# Nanobody substitutions against a bacterial cytoskeletal protein

The target was a polymer-forming cytoskeletal protein from bacteria.

Target sequence: MSRIDSSSPRTAMITDQVEIKGTLAFDGSLEFNGIFEGEIISQGTLTIGSEAVIKAEIQAAKVIIRGKVQGNIIATESVEVCDKAELFGDVQTAKFIVAEAAVFRGRSDPIDGKSAAPEFAPVFRRLTPAPKSR

Starting nanobody, numbered sequentially along its chain: QVQLVESGGGLVQAGGSLRLSCAASGSIDEFSMAGWYRQAPGKQRELVAAINRQGIPNYADSVKGRFTISRDNAKNTVYLQMNSLKPGDTAVYYCNLWRRSDDESKSYWGQGTQVTVSS

In silico complex, binder last:
């Protein structure tokens, strides 16, 4: 007997053979492994795979970066720049995590007026001044 | 530098309506993406609605069917029509606009406008 499995995560996946230009909007979770240019809008989680190359303005709840991103990110819950990932652009989020082997070049600002200093990225914590409000 | 002017907040009874507007001033050719966020006391700021350069909207589940985001590209202004307001919509509302055609994308925030919904 087959049944709808309510415990399964709903993660869409776009493979590394895909190139998209435009606006990508999704609910739930998306793992993107291709090439993207434009805008990404979600209330959920975006995972950018290690093969992905993204040039975009991104709005989401959580963003996990394992690949390369150029552009600004507003993530209401968190942004994580994993080992070997690269992010060039500004980040506004409640929790910002930058791995030791990650590359981050930009400004990080709190989204809600609280400081969201990176917790696992000593290099950026030593170099990042207090965020400026607009 | 770009400055954002928010207006339209206030006190309203439950079931009522408000229309927020956010106009960009300064030298900006056209915004590429815009959003309204809100923050209630003790909570994280959350995205309420966003609208892309083509006018395609995206909404938080809690406001779908009640709120409508729209944009007037000629005036670099974004609107949030809020209908059927509930006490849970009480928050400071912030607009966010992203500038188009820069080497480096940059976003701008308004100072916030209070929306209070009484029972």
């Amino acid at each position: 007997m087959s049944r709808i499995d309510s415990s399964s995560p709903r993660t869409a996946m776009i493979t590394d053979q895909v190139e998209i230009k435009g606006t990508l909007a999704f609910d739930g979770s998306l793992e993107f492994n291709g090439i993207f240019e434009g805008e990404i809008i979600s209330q959920g989680t975006l995972t950018i795979g290690s093969e992905a190359v993204i040039k975009a303005e991104i709005q989401a709840a959580k963003v996990i970066i394992r690949g390369k991103v150029q552009g600004n990110i507003i993530a209401t819950e968190s942004v994580e720049v994993c080992d070997k990932a690269e992010l060039f652009g500004d980040v506004q989020t409640a929790k910002f995590i930058v791995a030791e082997a990650a590359v981050f070049r930009g400004r990080s600002d709190p989204i809600d007026g609280k400081s969201a200093a990176p917790e696992f990225a000593p290099v950026f914590r030593r170099l990042t001044p207090a965020p400026k409000s607009r | 530098q770009v400055q954002l002017v928010e207006s339209g907040g206030g006190l309203v009874q439950a079931g009522g309506s408000l229309r927020l507007s956010c106009a960009a001033s300064g030298s900006i050719d056209e915004f590429s993406m815009a959003g309204w966020y809100r923050q209630a006391p003790g909570k994280q700021r959350e995205l309420v609605a966003a609208i892309n350069r083509q006018g395609i909207p995206n909404y938080a589940d809690s406001v779908k069917g009640r709120f409508t985001i729209s944009r007037d590209n000629a005036k670099n202004t974004v609107y949030l029509q809020m209908n059927s307001l509930k006490p849970g919509d009480t928050a400071v509302y912030y607009c966010n606009l992203w500038r188009r055609s820069d080497d480096e994308s940059k976003s701008y925030w308004g100072q916030g406008t209070q929306v209070t919904v009484s029972s």

All structures and binding effects described here were predicted by computation, and none was measured.

## 1. Asp103Asn and Tyr108Gly

The starting nanobody served as the template, the best design so far. In its CDR3, Asp103 grazed target Gln70 and Tyr108 had no persistent contact. Together, Asp103Asn and Tyr108Gly were predicted to destabilize the complex and were discarded. The mutant could not be placed reliably on the target, so no contacts explained the loss.

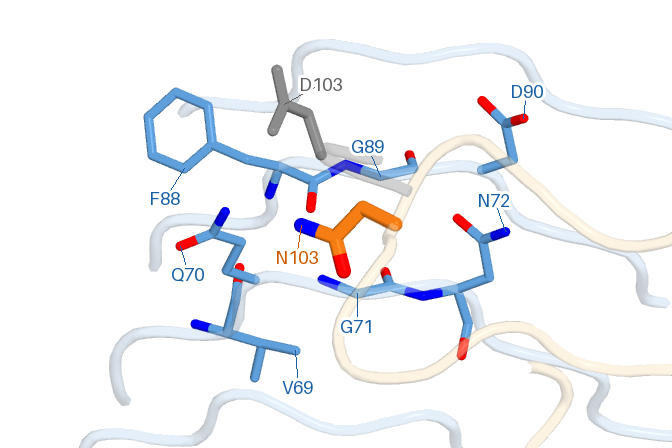
Asp103Asn is overlaid on the template's pose near target Gln70 and Asn72, with the old side chain gray, the new one orange and target residues blue. Here and below, any dashes link polar atoms that lie close in one sampled model; a bond that most other predictions lack is treated as absent in the text.

## 2. Asp103Ser and Tyr108Arg

At the same peripheral positions, Asp103Ser removed the acid beside target Gln70 and Tyr108Arg added a positive charge. This pair was also predicted to destabilize the complex, and the template stayed. No dependable binding geometry emerged.

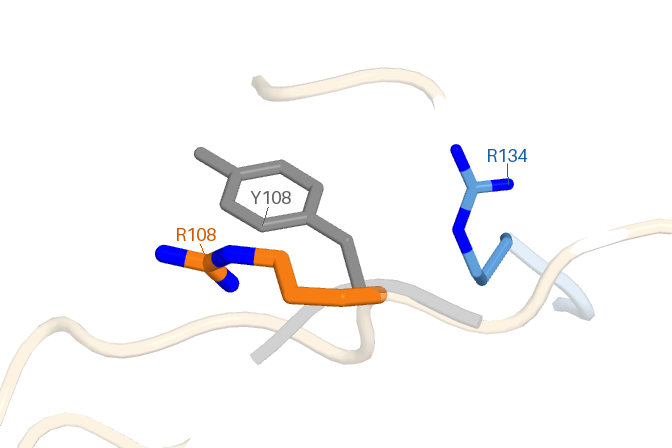
Tyr108Arg is overlaid on the template's pose, with target Arg134.

## 3. Tyr59Arg and Tyr108Asn

Tyr59Arg replaced a CDR2 residue that brushed target Gln43, while Tyr108Asn replaced the noncontacting CDR3 ring. The mutant was predicted to destabilize the complex and was dropped, its placement uncertain. Every mutant so far had lost Tyr108, which may have supported the shape of CDR3, although it was never changed alone.

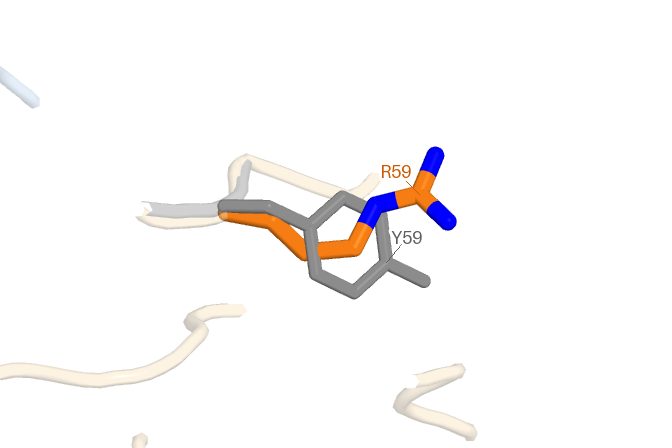
Tyr59Arg is overlaid on the template's pose, with no target residue near enough to draw.

## 4. Asn52Ser and Gln54Glu

In CDR2, Asn52 hydrogen-bonded to target Thr23, whereas Gln54 had no lasting partner. Asn52Ser with Gln54Glu was predicted to stabilize the complex greatly, and this mutant became the template.

Ser52 rested against target Thr23, and Glu54 hydrogen-bonded to that threonine despite lying near the like charge of target Glu39. Binder Met33 gained a backbone hydrogen bond to Glu39, and binder Gln44 bonded to the backbone of target Thr76, although some framework packing was lost. The smaller serine plausibly let CDR2 settle against the target's strands and brought Glu54 within reach.

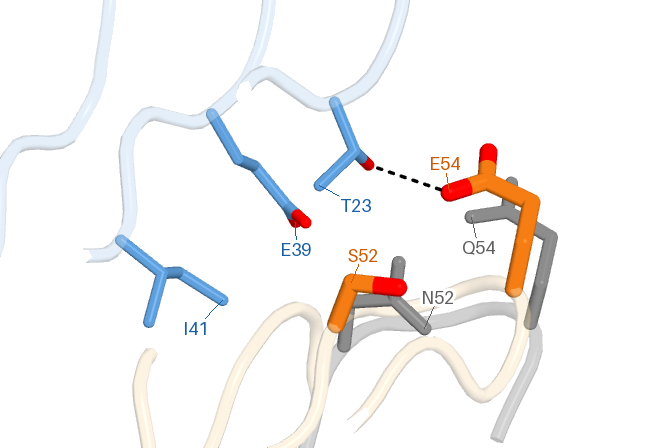
Asn52Ser and Gln54Glu are shown with target Thr23, Glu39 and Ile41.

## 5. Arg53Ser

Arg53 of CDR2 had originally formed a salt bridge with target Glu39, but in the current template it bonded there only through its backbone. Arg53Ser was predicted to stabilize the complex and was carried forward.

Serine kept the backbone bond and added a side-chain hydrogen bond to Glu39, while binder Ser105 gained packing against target Glu57. A short hydroxyl that reached the carboxylate apparently served better than a long, flexible cation that no longer paired with it.

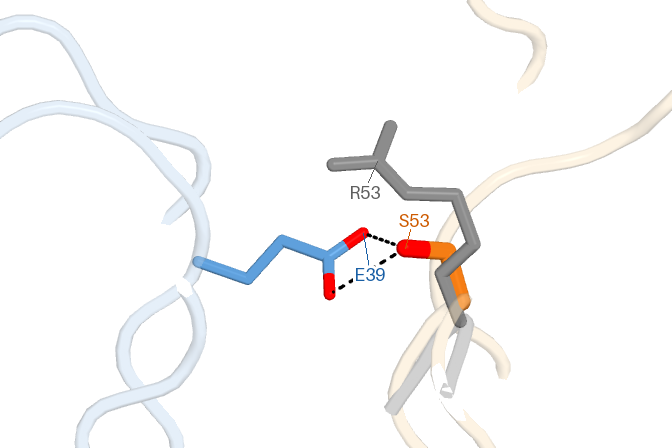
Arg53Ser is shown with target Glu39.

## 6. Ala50Thr and Ser52Asp

In CDR2, Ala50 lay against target Ile41, and Ser52 now both touched and hydrogen-bonded to target Thr23. Ala50Thr with Ser52Asp was predicted to destabilize the complex severely and was rejected. No reliable pose was found. Branched threonine may have crowded Ile41, or aspartate may have been repelled by target Glu39.

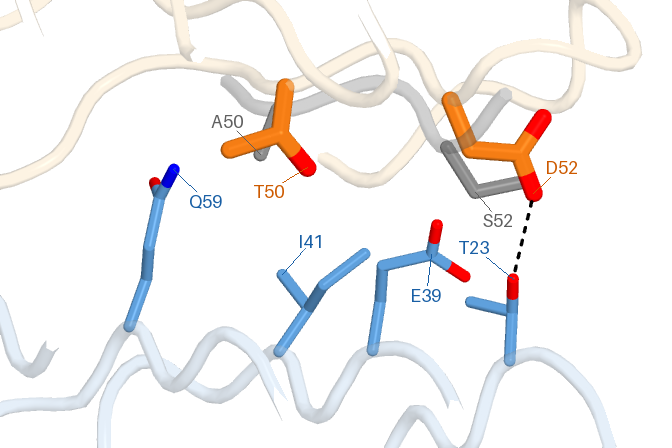
Ser52Asp and Ala50Thr are shown with target Thr23, Glu39, Ile41 and Gln59.

## 7. Ser53Asn and Trp98Phe

Ser53Asn altered the serine bonded to target Glu39. Trp98Phe shrank a CDR3 ring that covered target Glu57, Gln59, Asn72, Ile73 and Ile74. A large destabilization was predicted, so the template stood.

Asn53 retained only the backbone bond, and Phe98 no longer reached Gln59 or Ile73. Binder Ser32 also lost its hydrogen bond to Glu57. Both sites had given up contacts, and either could have been responsible.

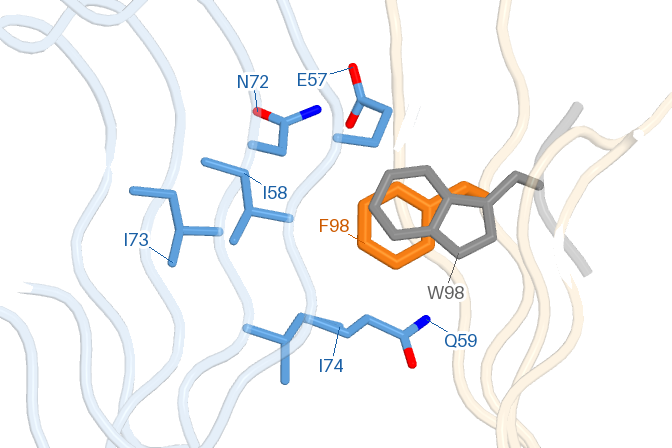
Trp98Phe is shown with target Glu57, Gln59, Asn72, Ile73 and Ile74.

## 8. Ser52Asn and Ser107Arg

Ser52Asn restored the original residue at target Thr23, and Ser107Arg enlarged a CDR3 residue that skimmed target Ile74 and Gln92. The pair was predicted to destabilize the complex strongly and was not kept. The binding geometry was unresolved, though either larger side chain might have been hard to accommodate.

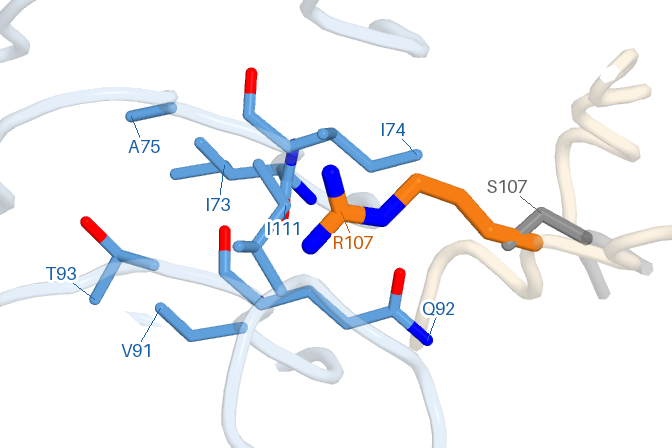
Ser107Arg is overlaid on the template's pose near target Ile74, Gln92 and Ile111.

## 9. Trp98Tyr

Trp98Tyr changed only the indole spanning the target strands that carried Glu57 and Ile74. This substitution was predicted to destabilize the complex greatly, and tryptophan stayed. Although the mutant had no trustworthy pose, the result suggested that a smaller ring with a polar tip could not replace the indole's broad packing surface.

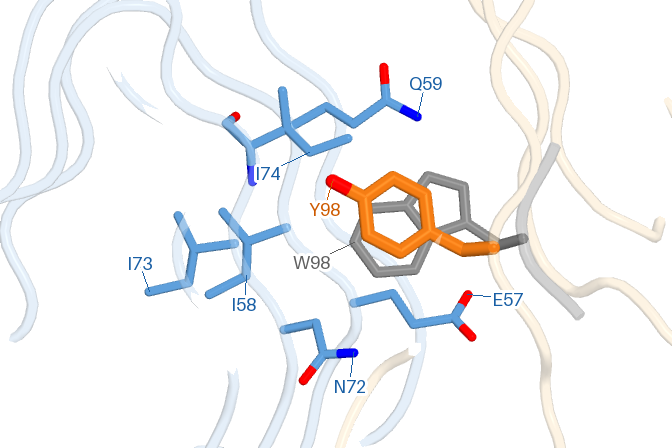
Trp98Tyr is overlaid on the template's pose near target Glu57, Gln59, Asn72 and Ile74.

## 10. Glu54Pro and Asn58Asp

In CDR2, Glu54 hydrogen-bonded to target Thr23, while Asn58 bonded to target Asp27 and Gln43 and leaned on Ile41. Glu54Pro with Asn58Asp was predicted to destabilize the complex sharply and was discarded.

Pro54 made only glancing contact with target Thr23 and Glu39. Asp58 still touched Ile41 but lost the hydrogen bonds and put a negative charge near Asp27. Repulsion, missing bonds and proline's constrained backbone could all have contributed.

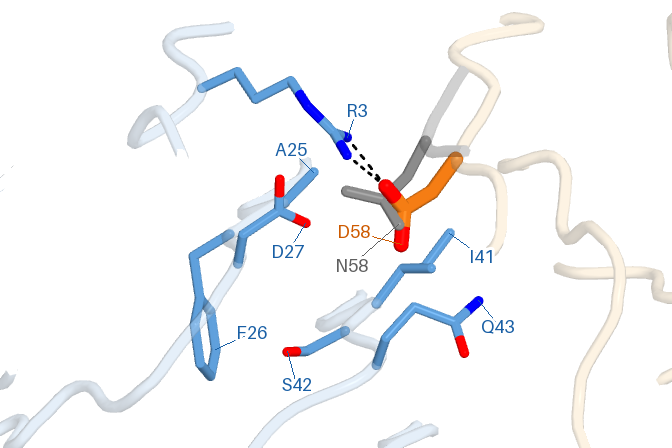
Asn58Asp is shown with target Ala25, Asp27, Ile41 and Gln43.

## 11. Ser53Arg and Asp103Gly

Ser53Arg removed the hydroxyl bonded to target Glu39, and Asp103Gly changed a CDR3 residue with no regular partner. The prediction was a destabilized complex, leaving the template in place.

Arg53 held Glu39 through its backbone alone, Gly103 stayed out of contact, and binder Ser52 lost its hydrogen bond to target Thr23. This agreed with the preference for serine in mutant 5, although glycine may also have loosened CDR3.

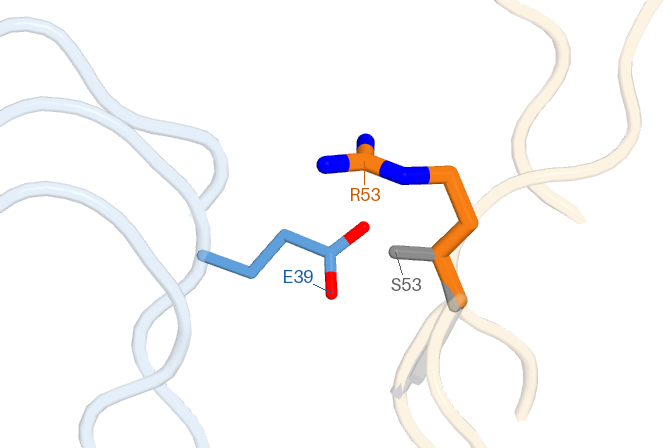
Ser53Arg is shown with target Glu39, the template overlaid on the mutant's pose.

## 12. Ser52Asn

Ser52Asn alone replaced the serine nestled against and bonded to target Thr23. It was predicted to destabilize the complex greatly, so serine was retained.

Asn52 still hydrogen-bonded to Thr23 but no longer packed there. Binder Glu54 and Ile56 lost their own contacts with that threonine, suggesting that the bulkier amide displaced the surrounding loop. This substitution could by itself have accounted for mutant 8, and it supported a role for Ser52 in the gain of mutant 4.

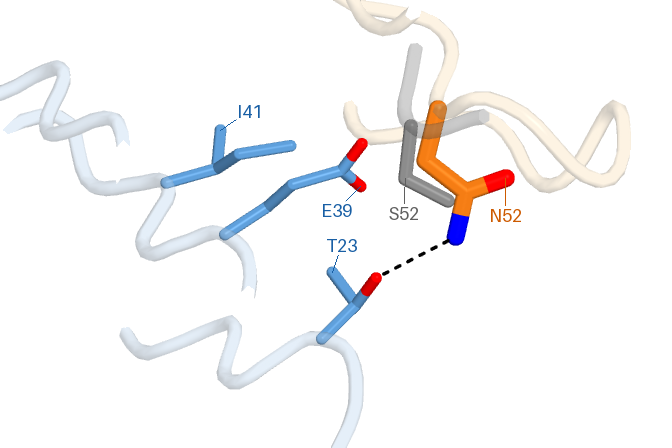
Ser52Asn is shown with target Thr23, Glu39 and Ile41.

## 13. Ile51Arg and Arg100Ser

Ile51 of CDR2 lightly touched target Ile41, and Arg100 of CDR3 formed a salt bridge with target Glu57. Combining Ile51Arg and Arg100Ser was predicted to destabilize the complex severely, and neither was adopted.

Neither new residue engaged the target steadily. Binder Ser53 lost its bonds to target Glu39, and binder Lys106 approached the like charge of target Arg107. New contacts from binder Ser52 and Ser105 apparently could not offset a disturbed CDR2, the missing salt bridge, or both.

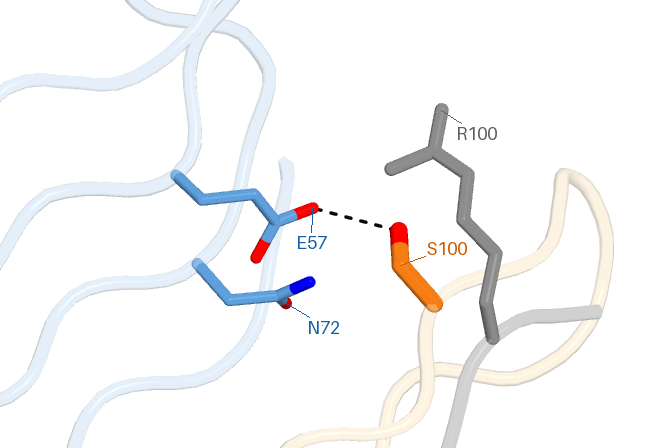
Arg100Ser is shown with target Glu57 and Asn72, the template overlaid on the mutant's pose.

## 14. Glu54Arg and Trp98Ile

Glu54Arg reversed the charge of a residue bonded to target Thr23, and Trp98Ile removed the indole lying across target Glu57 and Ile74. The mutant was predicted to destabilize the complex strongly and was set aside. It could not be positioned with confidence. Loss of the indole was a likely cause, given mutant 9, but the share of Arg54 remained unknown.

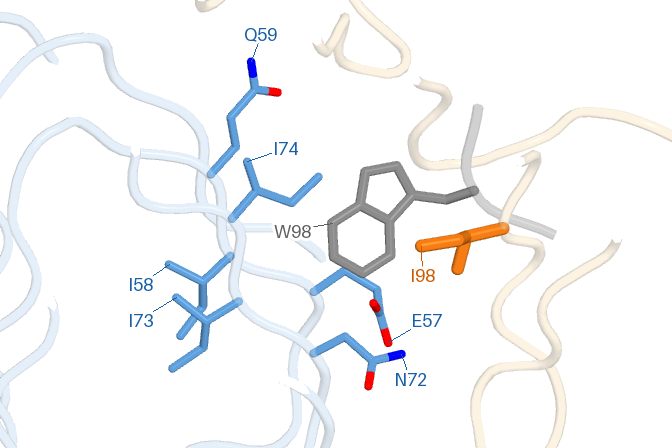
Trp98Ile is shown with target Glu57, Gln59, Asn72 and Ile74.

## 15. Ser32Gly and Met33Ile

In CDR1, Ser32 hydrogen-bonded to target Glu57, and Met33 lay among target Glu39, Ile41, Glu57, Ile58 and Gln59. Ser32Gly with Met33Ile was predicted to leave stability essentially unchanged, and the template was kept.

Gly32 lost the hydrogen bond, but Ile33 preserved most of the packing and bonded to Glu57 through its backbone. Binder Arg100 lost its salt bridge, while binder Asn58 gained a bond to the backbone of target Gln43. Gains and losses seemed to cancel.

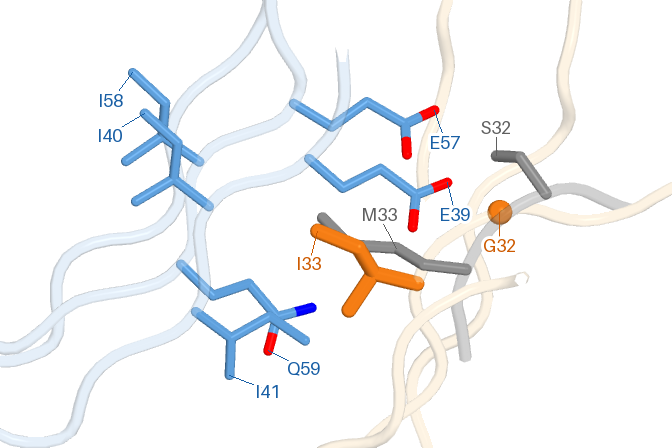
Met33Ile and Ser32Gly are shown with target Glu39, Ile41, Glu57 and Gln59.

## 16. Ala34Leu and Ile51Leu

Ala34Leu in CDR1 and Ile51Leu in CDR2 changed residues in marginal contact with target Gln59 and Ile41, respectively. The pair was predicted to destabilize the complex and was dropped.

Leu34 had no stable partner, Leu51 remained marginal, and binder Glu54 gained a bond to the backbone of target Thr23. Binder Arg100 lost its salt bridge, but mutant 15 had tolerated that, so the contacts did not clearly explain the result.

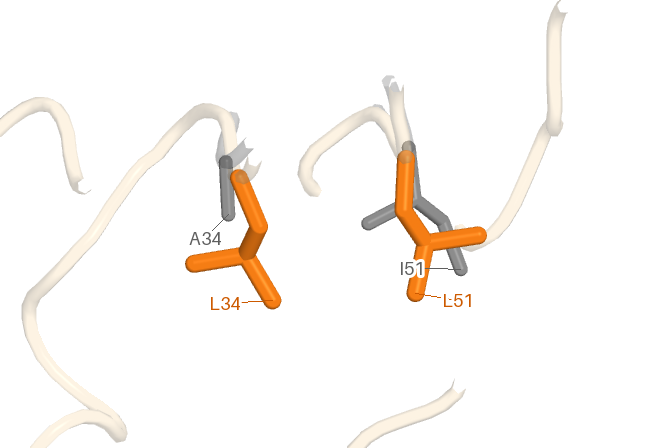
Ile51Leu and Ala34Leu are shown with no target residue near enough to draw.

## 17. Met33Leu and Asn58Val

Met33Leu changed the CDR1 side chain lying across target Glu39, Ile41 and Glu57 to Gln59. Asn58Val removed the CDR2 amide that touched Ile41 and bonded to target Asp27 and Gln43. This mutant was predicted to stabilize the complex and became the template.

Leu33 kept contact with Glu39, Ile41 and Glu57. Val58 sat against target Ala25, Ile41 and Ser42, and binder Asp61 gained a hydrogen bond to Gln43. Nonpolar packing around Ile41 probably outweighed the lost amide bonds, though neither substitution was tested alone.

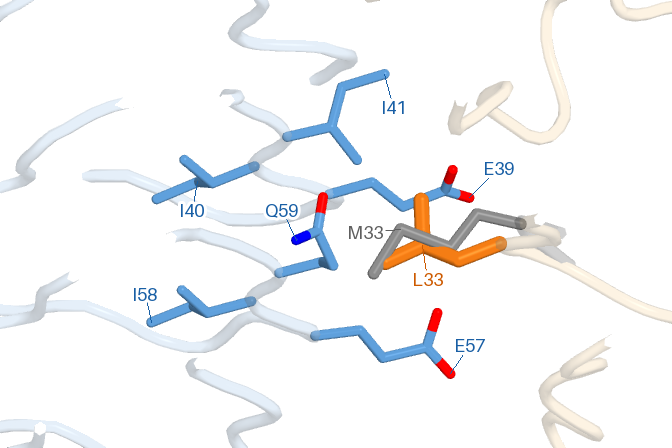
Met33Leu is shown with target Glu39, Ile41, Glu57 and Gln59.

## What the predictions favored

The best design was mutant 17, which carried Met33Leu, Asn52Ser, Arg53Ser, Gln54Glu and Asn58Val. It was predicted to form a far more stable complex than the starting nanobody, with a confidently modelled interface.

Final sequence: QVQLVESGGGLVQAGGSLRLSCAASGSIDEFSLAGWYRQAPGKQRELVAAISSEGIPVYADSVKGRFTISRDNAKNTVYLQMNSLKPGDTAVYYCNLWRRSDDESKSYWGQGTQVTVSS

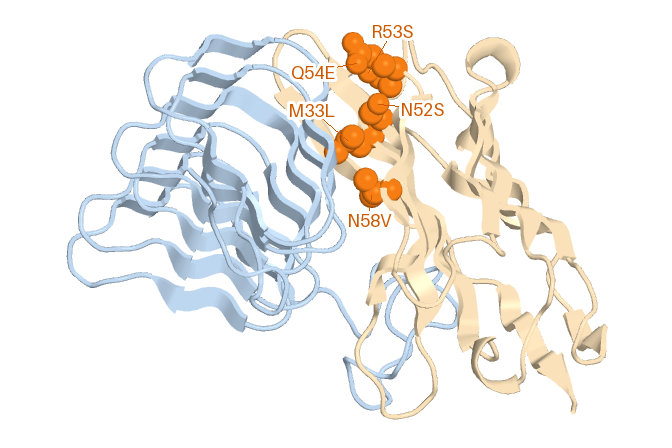
The final complex is shown with the target pale blue, the binder pale orange and side chains that differ from the start as orange spheres.

The clearest preferences were for tryptophan at binder position 98, spread over target Glu57 and Asn72 to Ile74, and for small serines at 52 and 53, bonded to target Thr23 and Glu39. With less direct support, the predictions favored a hydrogen-bonding glutamate at 54 and nonpolar Leu33, Ala50 and Val58 around target Ile41.

The target's acids were met by hydrogen-bond donors and cations. Binder Ser32 and Ser105 bonded to target Glu57, binder Arg100 bridged target Glu39 and Glu57, and binder Lys64 paired with target Asp27. Framework Tyr37 and Trp109, never varied, covered target Ile74.

The predictions argued against a smaller residue at 98, asparagine at 52 and arginine at 53. On the weaker evidence of paired substitutions, they also discouraged aspartate at 52 or 58, near the target's own acids, and replacement of binder Ile51 or Tyr108, even though these made little or no contact with the target.